The target is a DUF6036 domain-containing protein from Bacillota.

Target sequence: MLEYESTIISPKYKERAIKLNKFRYLNVYLLSPEDIIVSKIIRLEQKDIEDIDELIEIADKELINQIIDEVLLRDDLYESKKNQFIKRLPQFKERYYV

Starting binder sequence: GENENEPAFSLDAYAKSKKKKVLVGLVIEVLPELAAKSPAETLRYIRNAVVEVIREKDPDYDPAELDDSLELEPDDFGDSAKAAEEFLKKYQ

Structure prediction before any mutation:
């Protein structure tokens, strides 16, 4: 089953990702833990919280804040998506001491 | 994906193994040649890529588990939500 949802990530995720070059017809990028964490902020439901709880142990919180700022500087997002991301930030930051 | 001005779209993919939790985050950009063909072909290539990534972390992963438990999260297509919706319609 394919689950679809809109995700918001930093436009600079490729600078931190590992590109896997062996796939035909696909460009596959393995995201850094910090990019994964930020990608889950807009939804921030129980499944996302469980994933973040595991990743936060190996993540650089200063980098997480940098990535959040990179997302906030995007000018190519629908206003509603950016507002939803911003709405989630206080809960995320309180829970993870970011 | 900043330098991707093509009609392809990106998906996040997350996978779990029954033996241990394998958490990966992927951005998958589907090149135009594949995106123009069919959703079934596109999903097959994506599925195979996800399985291969998981097996690098858990070599004993059974690919049959993927068909019913795959959790894929689409990437933000910018304002290309229409393309993502068309992809999902064809999947359903």
């Amino acid at each position: 089953m394919l689950e679809y949802e809109s995700t918001i990530i930093s436009p600079k995720y490729k600078e931190r990702a590992i590109k896997l070059n062996k796939f035909r017809y696909l460009n596959v990028y393995l995201l850094s833990p910090e990019d994964i964490i930020v990608s889950k902020i807009i939804r921030l439901e129980q499944k996302d919280i469980e994933d973040i709880d595991e990743l936060i142990e190996i993540a650089d919180k200063e980098l997480i804040n940098q990535i959040i700022d990179e997302v906030l500087l995007r000018d190519d997002l629908y206003e509603s998506k950016k507002n939803q991301f911003i709405k989630r930030l206080p809960q995320f930051k309180e829970r993870y001491y970011v | 994906g900043e330098n991707e001005n093509e009609p392809a779209f990106s998906l996040d993919a997350y996978a779990k193994s029954k033996k241990k939790k394998v958490l990966v985050g992927l951005v998958i950009e589907v090149l135009p040649e594949l995106a123009a063909k069919s959703p079934a072909e596109t999903l097959r290539y994506i599925r195979n890529a996800v399985v291969e990534v998981i097996r690098e972390k858990d070599p004993d992963y059974d690919p049959a588990e993927l068909d019913d438990s795959l959790e894929l999260e689409p990437d933000d297509f910018g304002d290309s939500a229409k393309a993502a919706e068309e992809f999902l319609k064809k999947y359903q």

All structures and all shifts in binding described here come from computation, and none was measured.

The first trial makes the binder changes p.Asn3Asp and p.Leu88Phe. Loop residue Asn3 has no lasting contact, and Leu88 in helix 4 only grazes target Tyr4. The variant is a poorer predicted binder and is set aside. Neither new residue holds a contact, the binder shifts, and its Val24 leaves target Leu30. The contacts do not reveal which change is responsible.

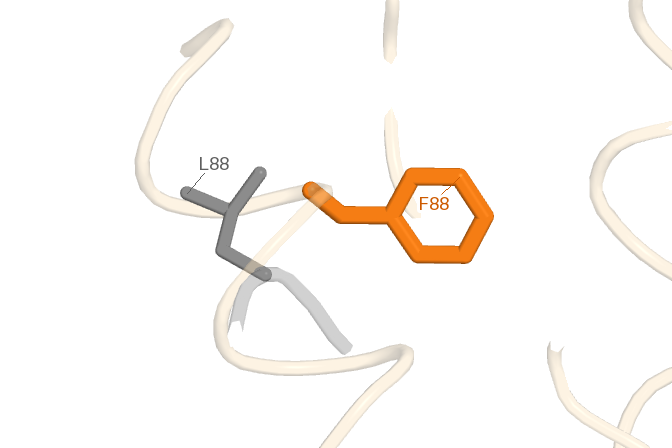
Close-up of p.Leu88Phe with the old binder laid onto the new pose, old side chain gray and new orange; target residues would be blue, but none is close enough to draw. Dashes in these pictures mark polar contacts in a single prediction; a bond that most other predictions lack is treated as absent in the text.

The next trial pairs p.Glu4Lys, in a loop free of steady contacts, with p.Glu33Tyr in helix 1, where glutamate rests against target Tyr25. Predicted binding is much weaker, and the binder cannot be placed reliably. A bulky ring might crowd target Tyr25, but the charge reversal could also matter.

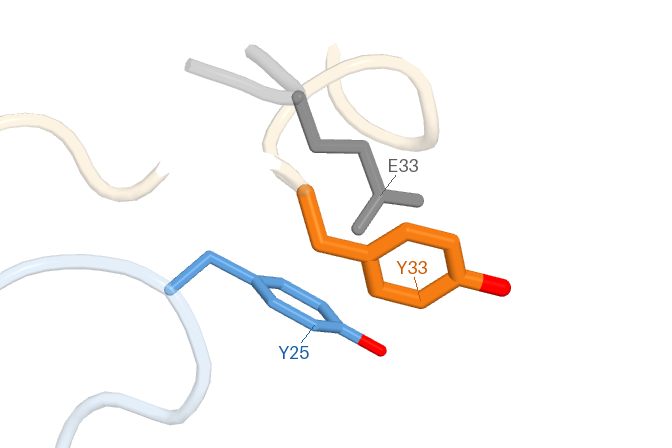
Close-up of p.Glu33Tyr with target Tyr25.

Then come p.Glu2Arg, p.Ile28Leu and p.Ala49Ser. Binder Glu2 has no regular partner, Ile28 in strand 2 lies against target Leu26 and Val28, and Ala49 in helix 2 meets target Phe23. The result is far inferior by the score, with no dependable arrangement. Altered branching or an added hydroxyl may disturb these nonpolar contacts.

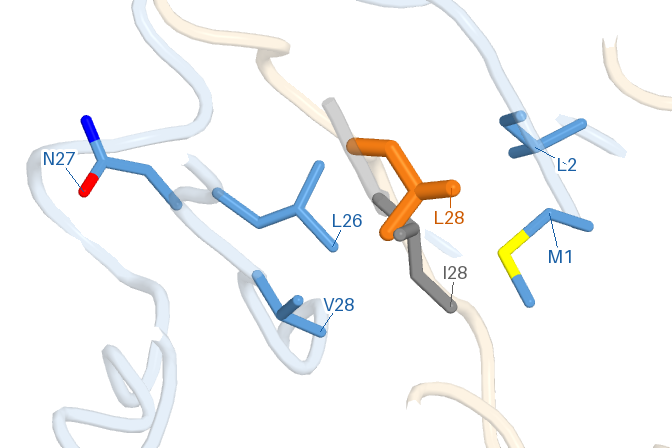
Close-up of p.Ile28Leu with target Met1, Leu2, Leu26, Asn27 and Val28.

Another trial combines p.Glu33Tyr, p.Ile46Phe and p.Leu88Met. The original residues touch target Tyr25, Leu26 and Tyr4 respectively, the latter two only lightly. This set is predicted to weaken binding greatly, leaving the complex uncertain. Binder Tyr33 recurs and is therefore a suspect, although phenylalanine could also overfill the space around helix 2.

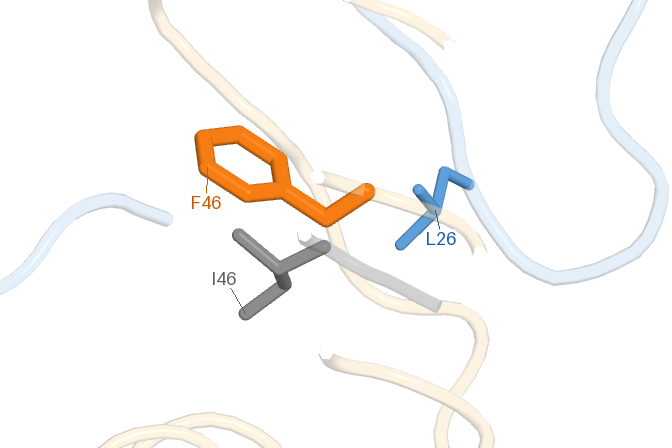
Close-up of p.Ile46Phe with target Leu26.

With p.Val30Arg and p.Asp79Ala, the binder replaces a strand 2 valine that contacts target Leu26 and a helix 4 aspartate with no settled partner. It is a much poorer predicted binder and has no trustworthy placement. A long, charged arginine probably suits the leucine surface badly, though it is not tested alone.

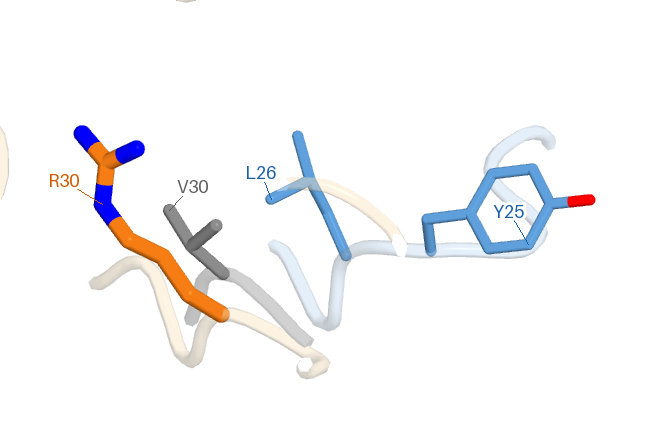
Close-up of p.Val30Arg with target Tyr25 and Leu26.

Next are p.Glu29Ile and p.Leu70Met. In strand 2, binder Glu29 forms a salt bridge with target Lys14, hydrogen-bonds to Asn27 and lies against Asn27 and Tyr29; loop residue Leu70 has no steady contact. Predicted binding is much stronger, and this variant becomes the parent sequence. Ile29 keeps the backbone bond and packing but gives up the side chain's polar interactions, while Met70 finds no partner. Binder Tyr14, Leu34 and Asp76 gain contacts with target Thr7, Leu26 and Arg74 respectively. Isoleucine favors strands, and methionine might adjust the fold, but their effects cannot be separated.

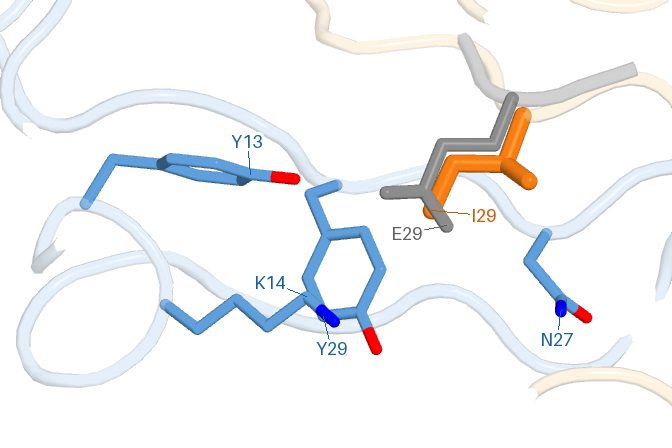
Close-up of p.Glu29Ile with target Tyr13, Lys14, Asn27 and Tyr29.

The following trial introduces p.Asp12Gln and p.Leu34Ile. Binder Asp12 in strand 1 hydrogen-bonds to target Thr7 and touches Ile9, while Leu34 in helix 1 contacts target Tyr25 and Leu26. The score is essentially level, so the parent sequence stays. Gln12 preserves the contacts, suggesting that hydrogen bonding matters more there than charge. Ile34 retains only target Tyr25, and binder Lys37 slips off that ring.

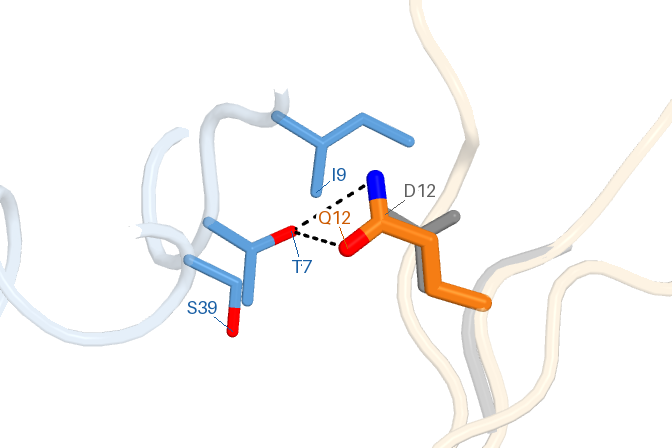
Close-up of p.Asp12Gln with target Thr7, Ile9 and Ser39.

The changes p.Glu73Ile, p.Asp76Ser and p.Phe77Glu affect strand 3 and the loop after it. Binder Glu73 and Asp76 form salt bridges with target Arg43 and Arg74 respectively, and Phe77 nestles among target Ile9, Ser10, Pro11, Tyr13 and Arg74. Predicted binding hardly moves, and none is kept. Ile73 meets target Ser6 and Thr7, and Ser76 bonds to the backbone of target Thr7 and touches Lys81. Glu77 pairs with target Arg74 but sits near the like-charged target Asp76. Gains and losses may cancel.

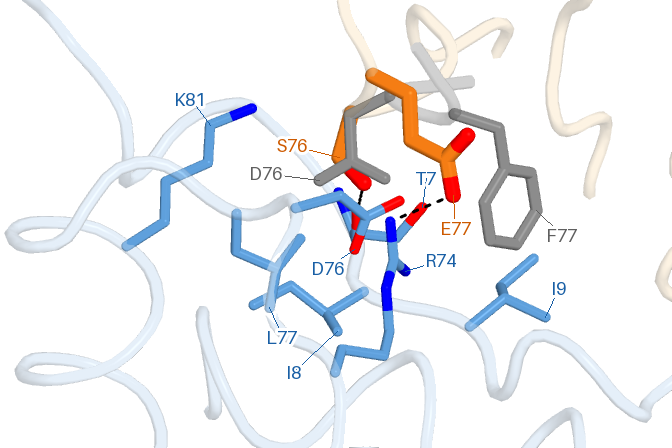
Close-up of p.Asp76Ser and p.Phe77Glu with target Thr7, Ile9, Arg74, Asp76 and Lys81.

In the next trial, p.Val27Pro accompanies p.Ile29Glu and p.Asp76Ser. Binder Val27 touches target Tyr13 and Leu31 and pairs backbones with Tyr29; Ile29 pairs with target Asn27, and Asp76 binds target Arg74. The variant is far inferior by the score, its position unresolved. Proline is the likeliest cause, since it lacks the amide hydrogen used in strand pairing and the other substitutions have appeared in well-placed designs.

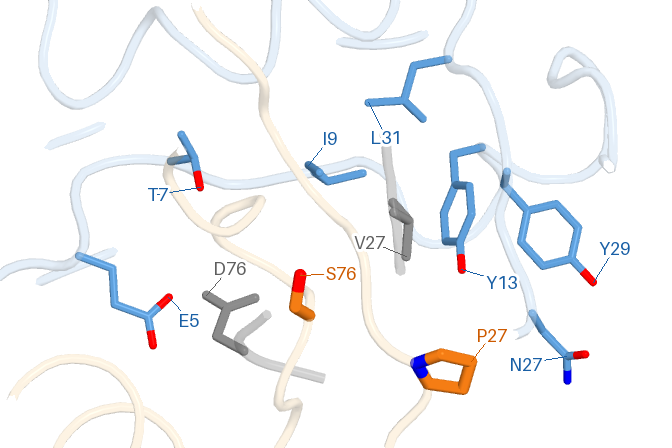
Close-up of p.Val27Pro and p.Asp76Ser, laid onto the parent's pose, with target residues including Thr7, Tyr13, Tyr29 and Leu31.

The pair p.Glu52Arg and p.Glu73Lys replaces glutamates that form salt bridges with target Lys22 and Arg43 respectively; Glu52, in helix 2, also touches target Phe23. These changes are predicted to weaken binding sharply, and no reliable complex emerges. Each would put positive charge beside positive charge, so either could repel the target.

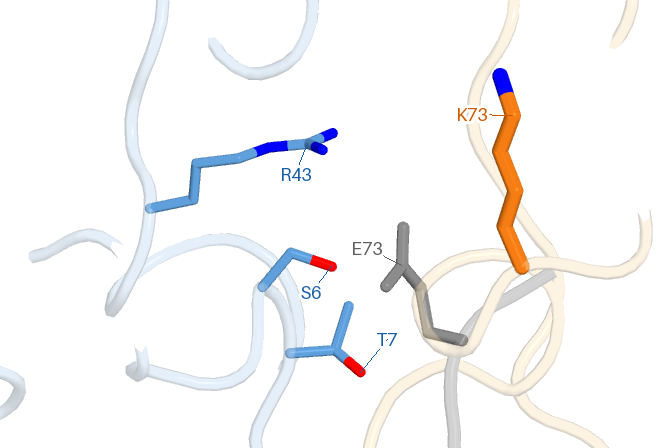
Close-up of p.Glu73Lys, laid onto the parent's pose, with target Ser6, Thr7 and Arg43.

Next, p.Leu26Val shortens a strand 2 residue touching target Val28 and Leu30, and p.Ala49Thr enlarges the one facing target Phe23. Predicted binding is far weaker, with the placement in doubt. As with serine earlier, a larger, more polar residue at binder position 49 may fit poorly, though valine could contribute.

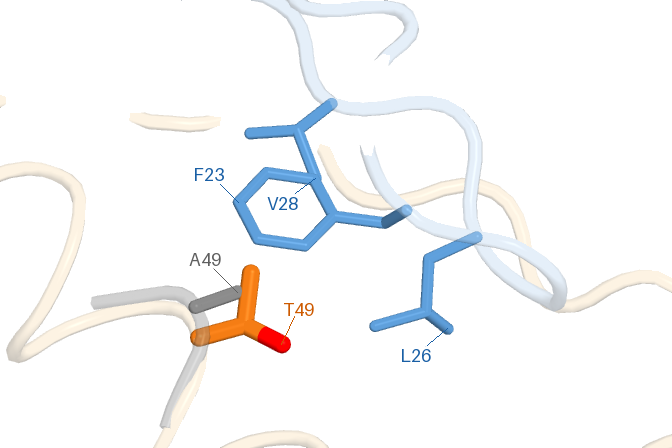
Close-up of p.Ala49Thr with target Phe23, Leu26 and Val28.

Another trial joins p.Tyr14Phe to p.Asp76Ser. Binder Tyr14 in strand 1 lies against target Thr7, Ile36 and Lys40 and hydrogen-bonds to Ser39, while Asp76 engages target Arg74. The variant is about as good a predicted binder as the parent sequence, which remains. Phe14 keeps target Thr7 and Ile36, and Ser76 trades the salt bridge for a hydrogen bond. Binder Phe77 loses target Ser10 and Tyr13. The tyrosine hydroxyl appears dispensable here.

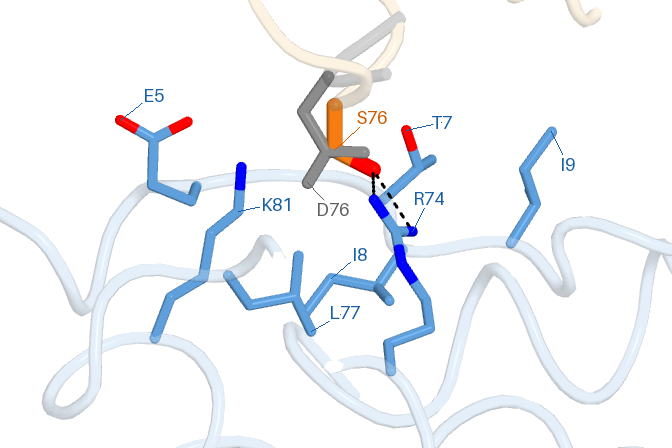
Close-up of p.Asp76Ser with target residues including Thr7, Arg74, Leu77 and Lys81.

The changes p.Leu26Val and p.Asp76Ser are then tried together, again at the contacts with target Val28 and Leu30 and with target Arg74. There is no clear difference by the score, and neither is adopted. Val26 keeps its neighbors and adds target Tyr29, Ser76 hydrogen-bonds to target Arg74, and binder Val24 loses target Leu30. This tolerance of valine points toward p.Ala49Thr as the cause of the earlier drop.

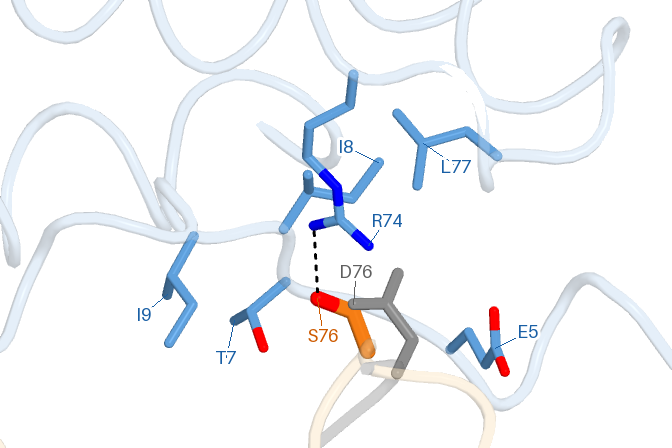
Close-up of p.Asp76Ser with target residues including Thr7, Ile9, Arg74 and Leu77.

Next come p.Glu4Thr and p.Glu52Ile. In the parent sequence, these glutamates form salt bridges with target Lys19 and Lys22 respectively, and Glu52 also meets target Phe23. The variant is a much poorer predicted binder. Thr4 merely brushes target Tyr4, and Ile52 keeps only target Phe23. The binder shifts: its Asp12 exchanges target Thr7 for Lys40, and its Tyr14 leaves target Thr7 and Ile36. The lost charge pairs may have helped hold its orientation.

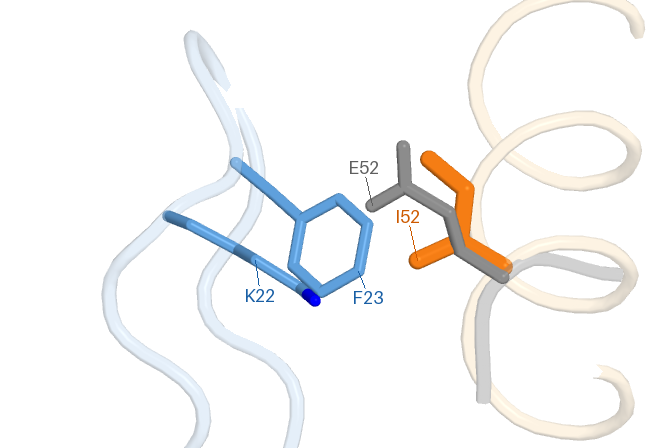
Close-up of p.Glu52Ile with target Lys22 and Phe23.

A further trial makes p.Tyr14Leu, p.Ile29Phe and p.Glu71Asp. Binder Tyr14 sits by target Thr7, Ile36, Ser39 and Lys40, Ile29 by target Asn27 and Tyr29, and Glu71 in strand 3 forms salt bridges with target Arg43 and Lys47. Predicted binding weakens greatly, and no credible placement is found. Losing a ring, crowding the strand or shortening the acid's reach could each explain it.

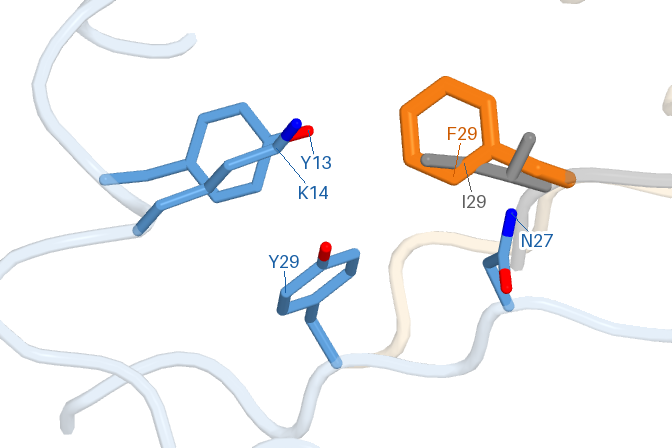
Close-up of p.Ile29Phe with target Tyr13, Lys14, Asn27 and Tyr29.

The set p.Leu23Gln, p.Ala49Gln and p.Lys82Gln follows. Binder Leu23 in strand 2 contacts target Ile36 and Asp51, Ala49 faces target Phe23, and Lys82 in helix 4 has no stable partner. It proves far inferior by the score, with an uncertain arrangement. Polar amides probably substitute poorly for the nonpolar side chains, consistent with the other trials at position 49.

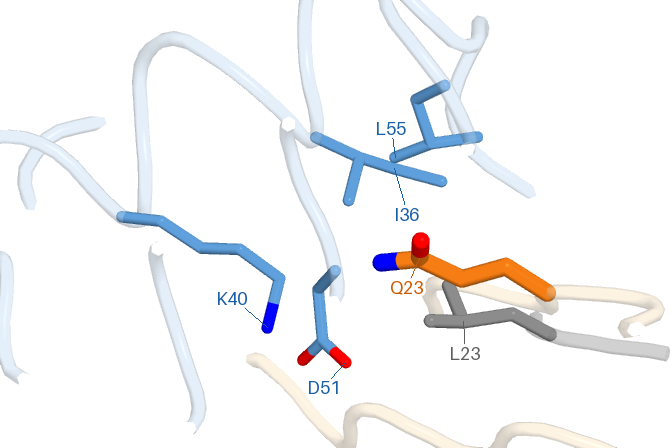
Close-up of p.Leu23Gln with target Ile36, Lys40, Asp51 and Leu55.

Then p.Ile28Asn and p.Phe77His replace the binder residues lying against target Leu26 and Val28 and against the target patch around Pro11 and Arg74. The pair is predicted to weaken binding severely, and the binder cannot be positioned with confidence. Since position 77 accepted glutamate in another combination, suspicion falls more on Asn28, which is polar and less suited to a strand.

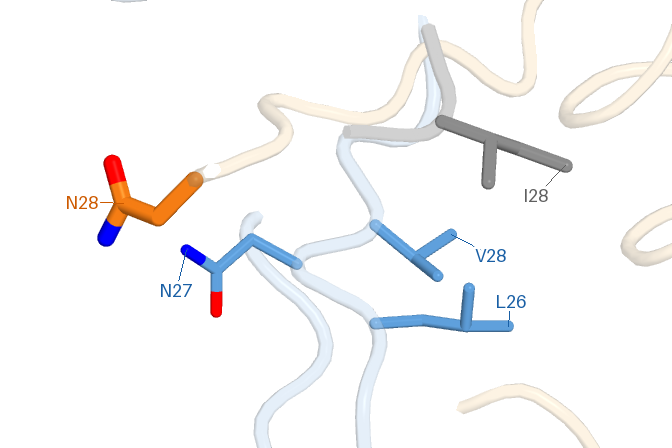
Close-up of p.Ile28Asn, laid onto the parent's pose, with target Leu26, Asn27 and Val28.

The next trial combines p.Ile29Glu, p.Glu73Tyr and p.Asp75Leu. Binder Ile29 contacts target Asn27 and Tyr29, Glu73 pairs with target Arg43, and loop residue Asp75 has no steady partner. This variant is superior by the score and becomes the parent sequence. Glu29 recovers its salt bridge to target Lys14 and side-chain bond to Asn27. Tyr73 lies against target Glu5 and Thr7 while hydrogen-bonding to Arg43, and Leu75 reaches target Ile9. These additions plausibly outweigh lost packing by binder Val24 and Glu71, though no change can be credited alone.

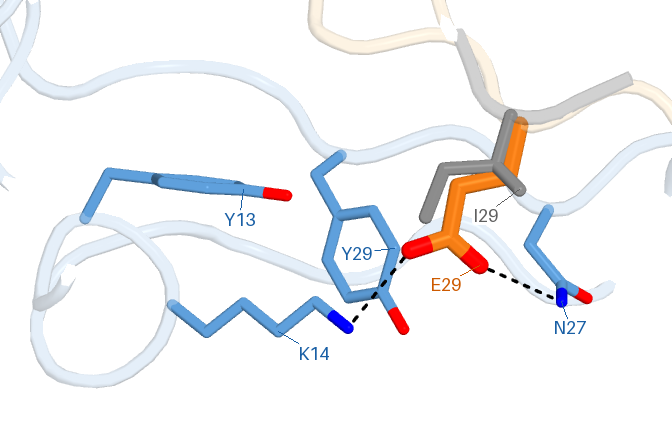
Close-up of p.Ile29Glu with target Tyr13, Lys14, Asn27 and Tyr29.

That variant is the best overall, a far better predicted binder than the start, with a confidently modelled interface. It carries p.Leu70Met, p.Glu73Tyr and p.Asp75Leu, with position 29 back to glutamate.

Final binder sequence: GENENEPAFSLDAYAKSKKKKVLVGLVIEVLPELAAKSPAETLRYIRNAVVEVIREKDPDYDPAELDDSMELYPLDFGDSAKAAEEFLKKYQ

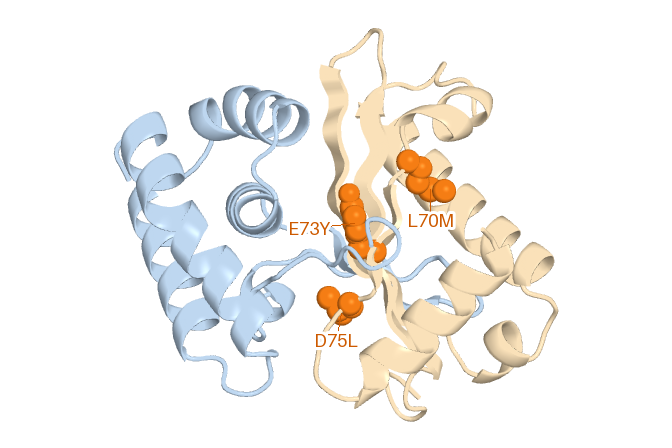
The whole final complex, with the target pale blue, the binder pale orange and side chains that differ from the start as orange spheres.

The predictions favor a binder whose strand 2 and following loop pair backbones with the target, through binder positions 25, 27, 29 and 31. Nonpolar side chains suit binder positions 23, 26, 27, 28 and 30, with leucine or valine at 26. Position 29 accepts isoleucine or glutamate, the latter reaching target Lys14. Binder Leu31, Glu33, Leu34, Lys37 and Tyr45 gather around target Tyr25, and a small alanine at 49 suits target Phe23.

Around this core, the models favor a hydrogen-bonding residue at binder position 12, an aromatic ring at 14, and glutamates at 52, 56 and 71 facing target Lys22, Arg43 and Lys47. Binder Tyr73, Leu75 and Phe77 cover the target surface from Glu5 to Tyr13, while position 76 takes aspartate or serine. Met70 is worth retaining, though contacts do not explain its role.

The predictions argue against proline in the paired strand, polar replacements at binder positions 23, 28, 30 and 49, tyrosine at 33, and positive charges opposite target Lys22 or Arg43. Each of these cautions is an inference from changes made in combination.